A phenylalanine lies on a strand of this bacterial PIN domain-containing protein, in a site it shares with valines, leucines, an isoleucine and two arginines. A 63-residue minibinder is modelled against that site. All structures and binding effects here are computed, and none has been measured.

Target sequence: MTESETPFYFFDTSALLKRYHPEIGSEVVDAVFDLAVAVRVISDISIIEIYSAFARHVRVGDVTREDFQAAKLELDSDIQDGRLLVIALSDADKAEAASLIESHGMTRALRTLDALHLAVMKRLGAARIHAVYCADQSLSAVLSAEGFNVIDPEAPPASDT

Starting binder: MAEKQYTEEQLARIIKTVKDLGWDRASTDVLRRLADEEGGSMSDVFNALLDNLDAVDADDDDQ

This is the structural model for those sequences.
């Protein structure tokens, strides 16, 4: 039995947030971070998006400023220890994101930041990414159309909820 | 995140290490060792490999 392959996982911010803010699907994301041999990646835009999400949670009263600082420290620790690798956005990614908006954005909503994430994922390559964790249904549809294996950490679908 | 730029010699060692193993075996431990040896963060090593995937996948080790 071969155990030599290192699975690479990409996290959309909708999934990554669950590591730092307990909610539905957090146990699924945490299990990926517990894997001994996996490589876990995000784009550097995701750091900004996590900050933005936590700032909103503070503003609306869902979490405290101390909760935000704790989440920031956890994210920093994951990056520092290599549990989470950060892909730097390139000029080629920006050009590809514009192209992706042209291809998809006239028939589906594809937000600028989502197009940048998709460009980064395409640069790494769908064949190299074992799965993309994404809880955003409209982005998941685009990712699936582009050939990525998408896992919703809130899966299975909650159709009877 | 600060950009790290490796010398040509550093980059060649990084690429060769992963090329010899195969991309699918570029574990966290491998990336950590490369960061320790060549400097930068594990993300810096990963980005260098990502920028050079054609070289990583090539069979031309003897040049």
């Amino acid at each position: 039995m071969t155990e030599s392959e290192t699975p690479f996982y990409f996290f959309d911010t909708s999934a990554l947030l669950k590591r730092y803010h307990p909610e539905i699907g957090s146990e699924v994301v945490d299990a990926v971070f517990d894997l001994a041999v996996a490589v876990r990646v995000i784009s550097d835009i995701s750091i900004i998006e996590i900050y933005s999400a936590f700032a909103r949670h503070v503003r609306v009263g869902d979490v405290t400023r101390e909760d935000f600082q704790a989440a920031k420290l956890e994210l920093d620790s994951d990056i520092q220890d290599g549990r989470l690798l950060v892909i730097a956005l390139s000029d080629a990614d920006k050009a590809e994101a514009a192209s992706l908006i042209e291809s998809h954005g006239m028939t589906r909503a594809l937000r600028t930041l989502d197009a940048l994430h998709l460009a980064v994922m395409k640069r790494l390559g769908a064949a190299r990414i074992h799965a993309v964790y994404c809880a955003d249904q409209s982005l998941s549809a685009v990712l699936s159309a582009e050939g990525f294996n998408v896992i919703d950490p809130e899966a299975p679908p909650a159709s009877d909820t | 995140m600060a950009e790290k730029q490796y010398t040509e010699e550093q980059l060649a060692r990084i690429i060769k290490t992963v090329k010899d193993l195969g991309w699918d075996r570029a574990s966290t431990d491998v990336l950590r060792r490369l960061a320790d040896e060549e400097g930068g963060s594990m993300s810096d090593v990963f980005n260098a490999l990502l920028d050079n995937l054609d070289a990583v996948d090539a069979d031309d080790d003897d040049q």

That phenylalanine is target F8, which binder W23 and F46 touch at the outset. Each trial edits the reference, meaning the best binder so far.

What do the loop edits E3R and D24E do? Binder E3 has no steady contact, while D24 hydrogen-bonds to target T6 and lies against the like-charged target E5.

Result: Predicted affinity increases, and both edits are kept. R3 reaches target A88, and E24 retains a backbone bond to T6 without the close approach of like charges. Either change could account for the gain.

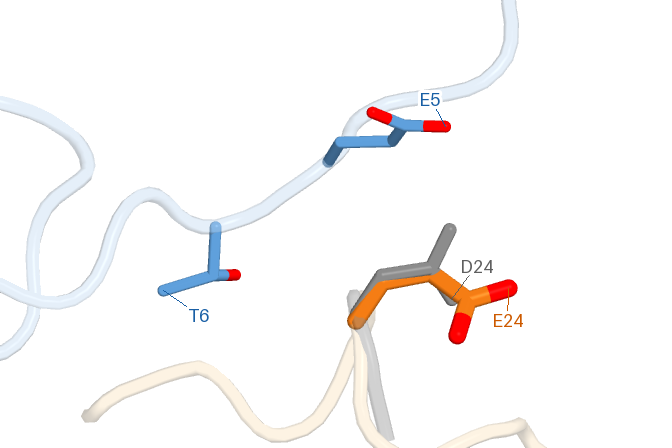
D24E beside target E5 and T6, with the old side chain gray, the new one orange and target residues blue. These views use one predicted model apiece and draw its polar contacts as dashes; the text follows the consensus of the predictions, so the two can differ.

How does the binder respond to S27T with L53M? S27, in a loop, grazes target T6 and V39, and L53, in helix 3, rests against target R128.

Result: The pair is predicted to be neutral, so the reference stands. T27 only brushes T6, and M53 meets R128 as leucine does, suggesting that either side chain can do that job.

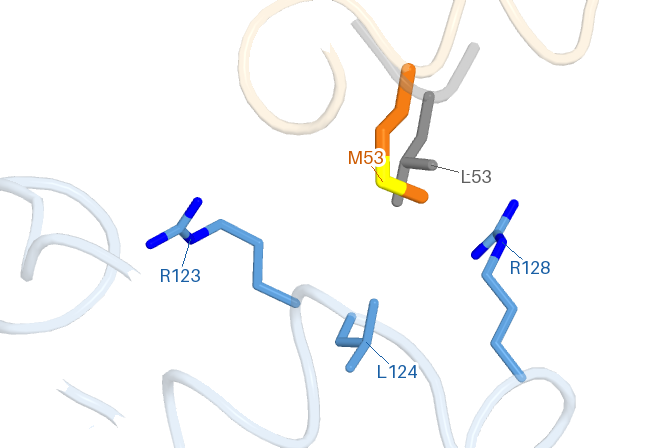
L53M near target R123, L124 and R128.

And S27T alone, which adds a methyl group to the serine skirting target T6 and V39?

Result: Predicted affinity is about the same, and the edit is set aside. T27 lightly touches target T6 and V37, probably burying too little surface to matter.

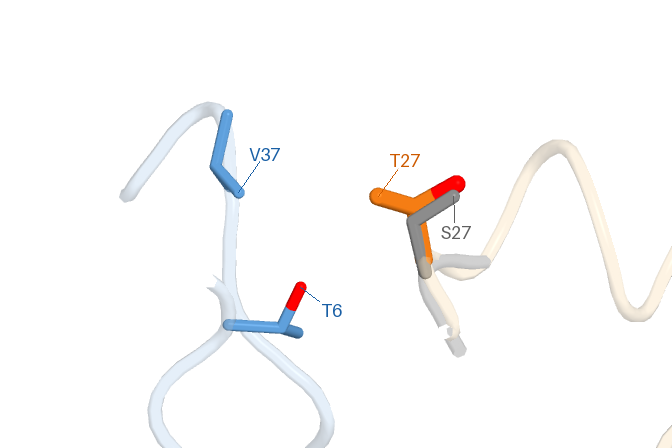
S27T with target T6 and V37.

What follows from A26L? This loop alanine makes only glancing contact with target T6, F8 and V39.

Result: The edit is expected to enhance affinity and joins the reference. L26 presses against F8, and its backbone hydrogen-bonds to T6. Covering the aromatic ring seems to outweigh two losses, binder R32's bond to target D81 and binder M42's contact with target L85.

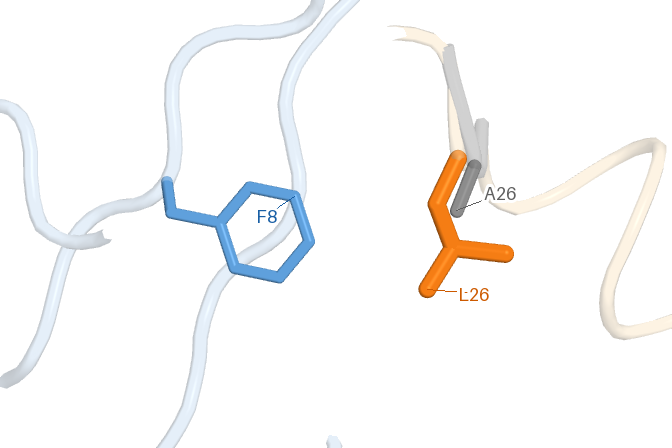
A26L beside target F8.

What if S27T comes with L31F and M42L? S27 still grazes target T6 and V39, L31 in helix 2 just reaches target L85, and M42 in helix 3 lies on target G82.

Result: This is a better predicted binder, and all three edits carry forward. F31 nestles against target F8, V39 and L85, and L42 also meets L85. Binder T28 and F46 gain contact with target G82 and L124 respectively, and R32 regains its bond to D81. Fuller nonpolar packing is the likely reason, although no single edit can be credited.

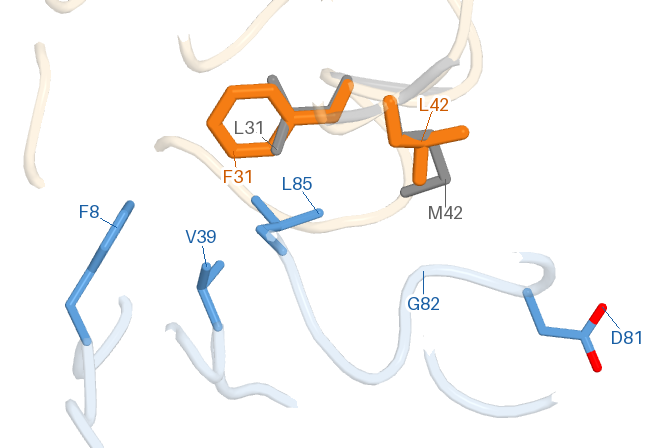
M42L and L31F among target F8, V39, D81, G82 and L85.

How do R3M, N47Q and L53F fare together? R3 touches target A88 and bonds to its backbone. N47, in helix 3, hydrogen-bonds to the backbone of target V86 and A88 while leaning on I87. L53 contacts target R128.

Result: Predicted affinity decreases sharply, and the edits are dropped. M3 has no steady contact, Q47 keeps only the A88 bond, and F53 still meets R128. Glutamine may be too long to fit against the strand, but the three effects cannot be separated.

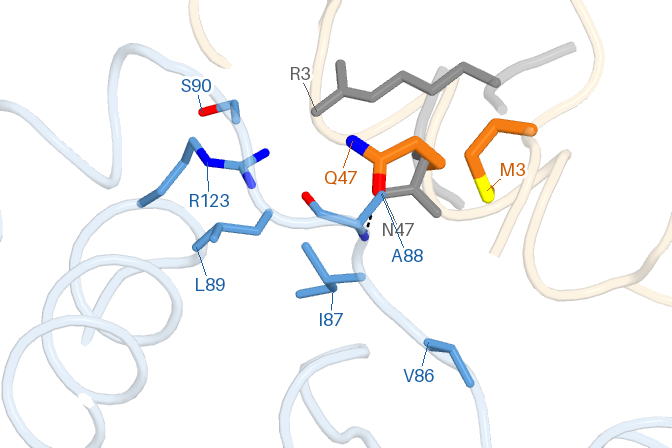
N47Q and R3M with target V86, I87, A88, L89, S90 and R123.

What happens with two new charges, L26R and N47E? L26 covers target F8 and bonds to T6, and N47 engages target V86, I87 and A88.

Result: The pair is predicted to be strongly deleterious and is discarded. The binder cannot be placed reliably, so its contacts are unknown. Either charge could be costly, one beside a nonpolar ring and the other stripped of water against the target backbone.

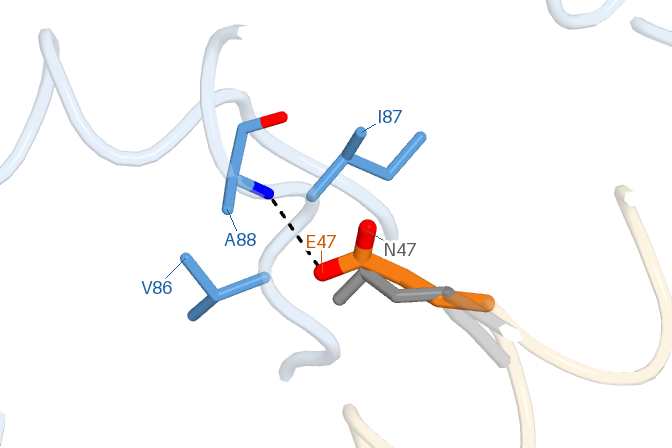
N47E with target V86, I87 and A88.

What does removing a charge with E24A do? E24 lies against target E5 and shares a backbone-to-backbone hydrogen bond with target T6.

Result: Little change in affinity is expected, and the reference stays. A24 preserves both contacts and adds another backbone bond to T6, while binder R25 forms a salt bridge with target E3. Position 24 appears to work mainly through its backbone.

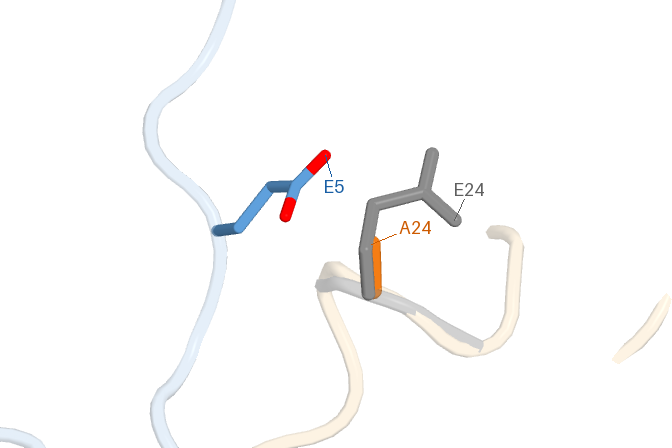
E24A next to target E5.

What about R25H with L53P? R25, in the loop, skims target S4 and T6, and L53 sits against target R128.

Result: The variant is a poorer predicted binder and is not kept. H25 remains peripheral, P53 has no steady contact, and binder F31 loses target V39. Proline lacks the amide hydrogen that helices rely on, so distortion of helix 3 is plausible, though R25H may contribute.

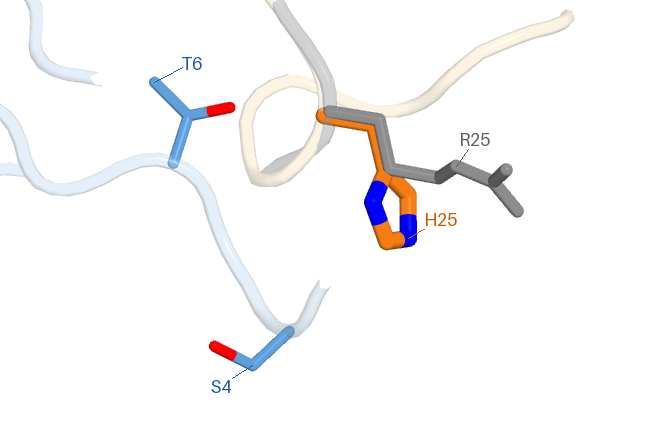
R25H near target S4 and T6.

How does N47S compare with the reference? It puts a smaller polar side chain where asparagine bonds to target V86 and A88 and rests on I87.

Result: The edit is expected to hurt greatly, so N47 remains. S47 makes both hydrogen bonds but loses the packing against I87, and binder F31 loses target V39. The bonds alone seem insufficient without asparagine's shape.

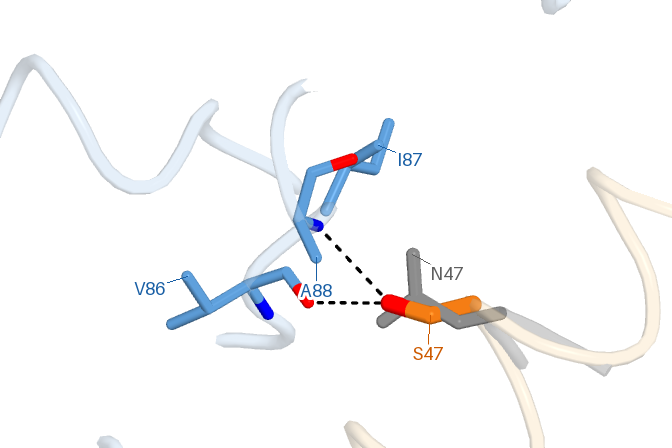
N47S beside target V86, I87 and A88.

And N47V, which offers a nonpolar side chain to those same three target residues?

Result: There is a large decrease in predicted affinity, and the reference is unchanged. V47 makes neither hydrogen bond and scarcely reaches its neighbors. Binder R3 and L42 also lose their packing against target A88 and L85. Taken with serine, this suggests that the position needs both hydrogen bonding and a close fit.

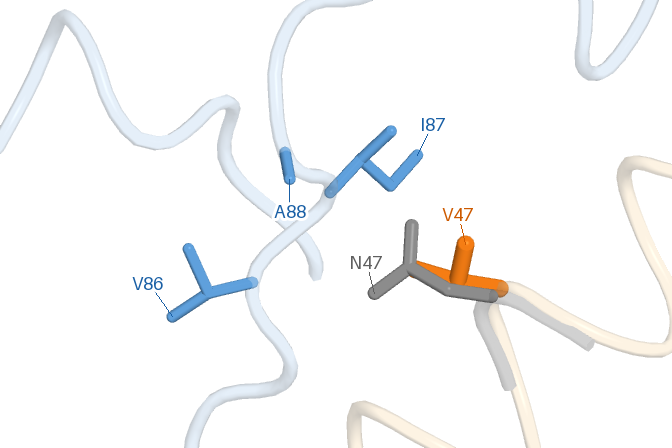
N47V with target V86, I87 and A88.

What comes of combining E24N, R25Y and F46D? E24 contacts target E5 and T6, and R25 brushes S4 and T6. F46, in helix 3, is surrounded by target F8, V41, L85, I87 and L124.

Result: This is a far poorer predicted binder, with no dependable placement on the target, and it is rejected. Putting a carboxylate in place of a ring among five nonpolar residues is the likeliest cause, though F46D is not tested alone.

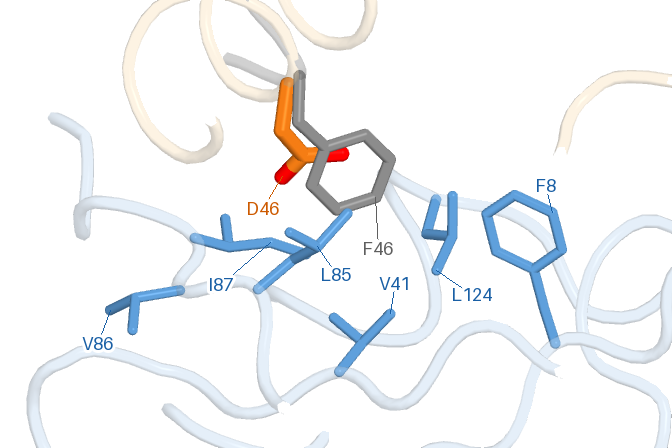
F46D, with the variant laid onto the earlier design's pose, among target F8, V41, L85, V86, I87 and L124.

Where do Q5E, L42Q and D57E lead? Binder Q5, in a loop, has no steady contact, L42 touches target L85, and D57 in helix 3 forms a salt bridge with target R128.

Result: Together they are predicted to be neutral and are not adopted. Binder E5 finds no steady partner, and E57 preserves the salt bridge. Q42 only grazes target D81, G82 and L85, and binder T28 loses G82, so packing here appears dispensable.

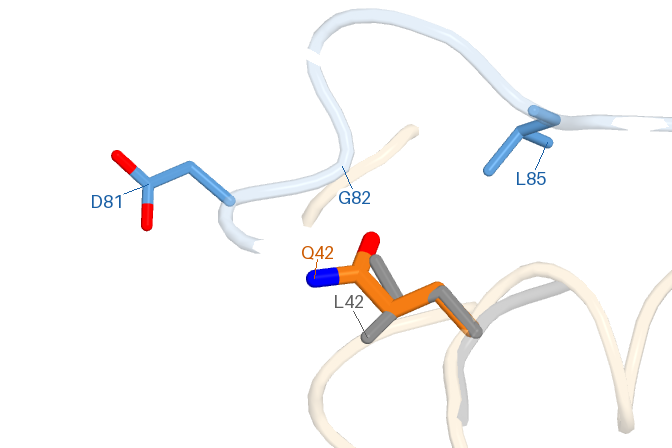
L42Q near target D81, G82 and L85.

What is the effect of M1Q, R3V and L50M? M1, at the binder's tip, skims target D44, R3 bonds to target A88, and L50 in helix 3 lies on target I87 and L124.

Result: Predicted affinity hardly moves, and the reference holds. Q1 and V3 have no steady contacts. M50 keeps leucine's partners and adds packing and a backbone hydrogen bond with target R123. Either R3 matters little, or M50 offsets its loss.

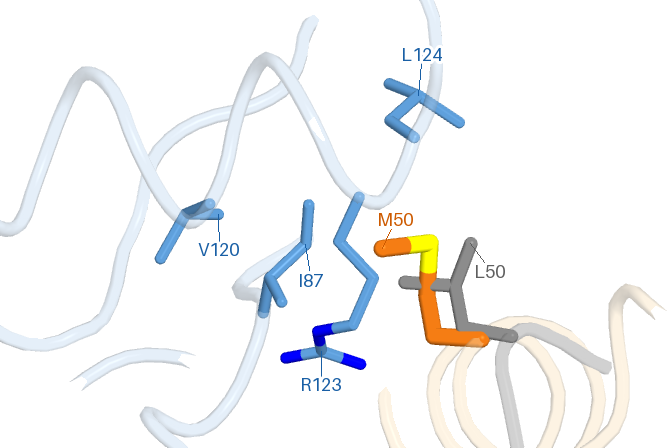
L50M among target I87, V120, R123 and L124.

What does reversing a charge with E24R do, where the glutamate touches target E5 and pairs with the backbone of T6?

Result: The edit is expected neither to help nor to hurt, and E24 stays. R24 keeps the same contacts without forming a salt bridge to E5, although binder R25 gains one with target E3. As with alanine, the backbone seems to matter more than the side chain.

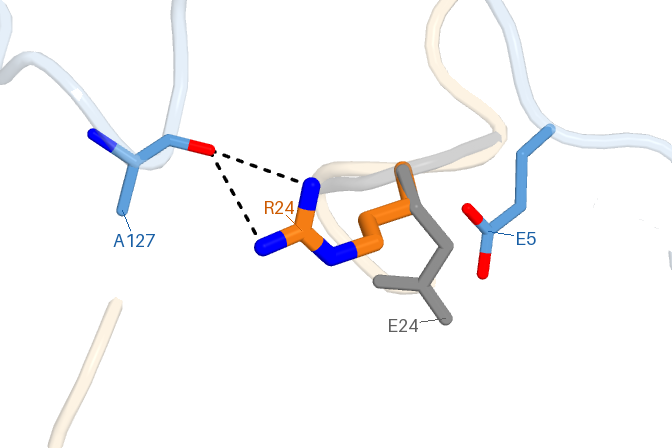
E24R with target E5 and A127.

How do E24D, L26K and F46I behave together? E24 and L26 bond to target T6, L26 covers target F8, and F46 contacts F8, V41, L85, I87 and L124.

Result: They are expected to reduce affinity greatly and are dropped. The binder adopts a different pose, with D24 grazing target A127 and R128, K26 grazing target E3 and E5, and I46 against target F8, V39 and L85. Losing both leucine and phenylalanine around F8 may undo the original fit, but no edit is isolated.

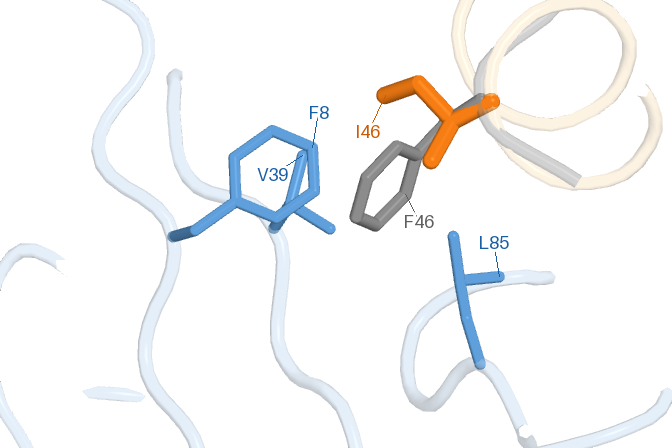
F46I, with the old binder laid onto the new pose, beside target F8, V39 and L85.

The best design overall comes from the fifth trial and carries E3R, D24E, A26L, S27T, L31F and M42L. It is a far better predicted binder than the start, and its interface is modelled with confidence.

Final binder: MARKQYTEEQLARIIKTVKDLGWERLTTDVFRRLADEEGGSLSDVFNALLDNLDAVDADDDDQ

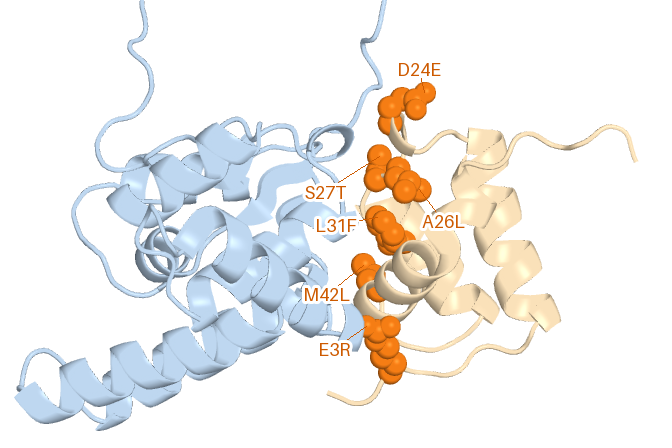
The whole final complex, with the target pale blue, the binder pale orange and side chains that differ from the start as orange spheres.

What, then, does this target want? The predictions favor large nonpolar side chains over target F8 and the neighboring V39, V41, L85, I87 and L124. Binder L26, F31 and F46 supply them, along with W23, which is never varied, and L50. The clearest single preference is for asparagine at binder position 47, which both bonds to the backbone of target V86 and A88 and fits against I87.

Elsewhere the predictions allow more freedom. Binder position 24 holds target T6 through its backbone and accepts glutamate, alanine or arginine, and position 27 takes serine or threonine. Within combined edits, glutamine is tolerated at 42, methionine at 50 or 53, and glutamate at 57, where it keeps the salt bridge to target R128. The predictions disfavor replacing N47 and, on the less direct evidence of combined edits, placing a charge at 26, giving up the ring at 46 or putting proline in helix 3.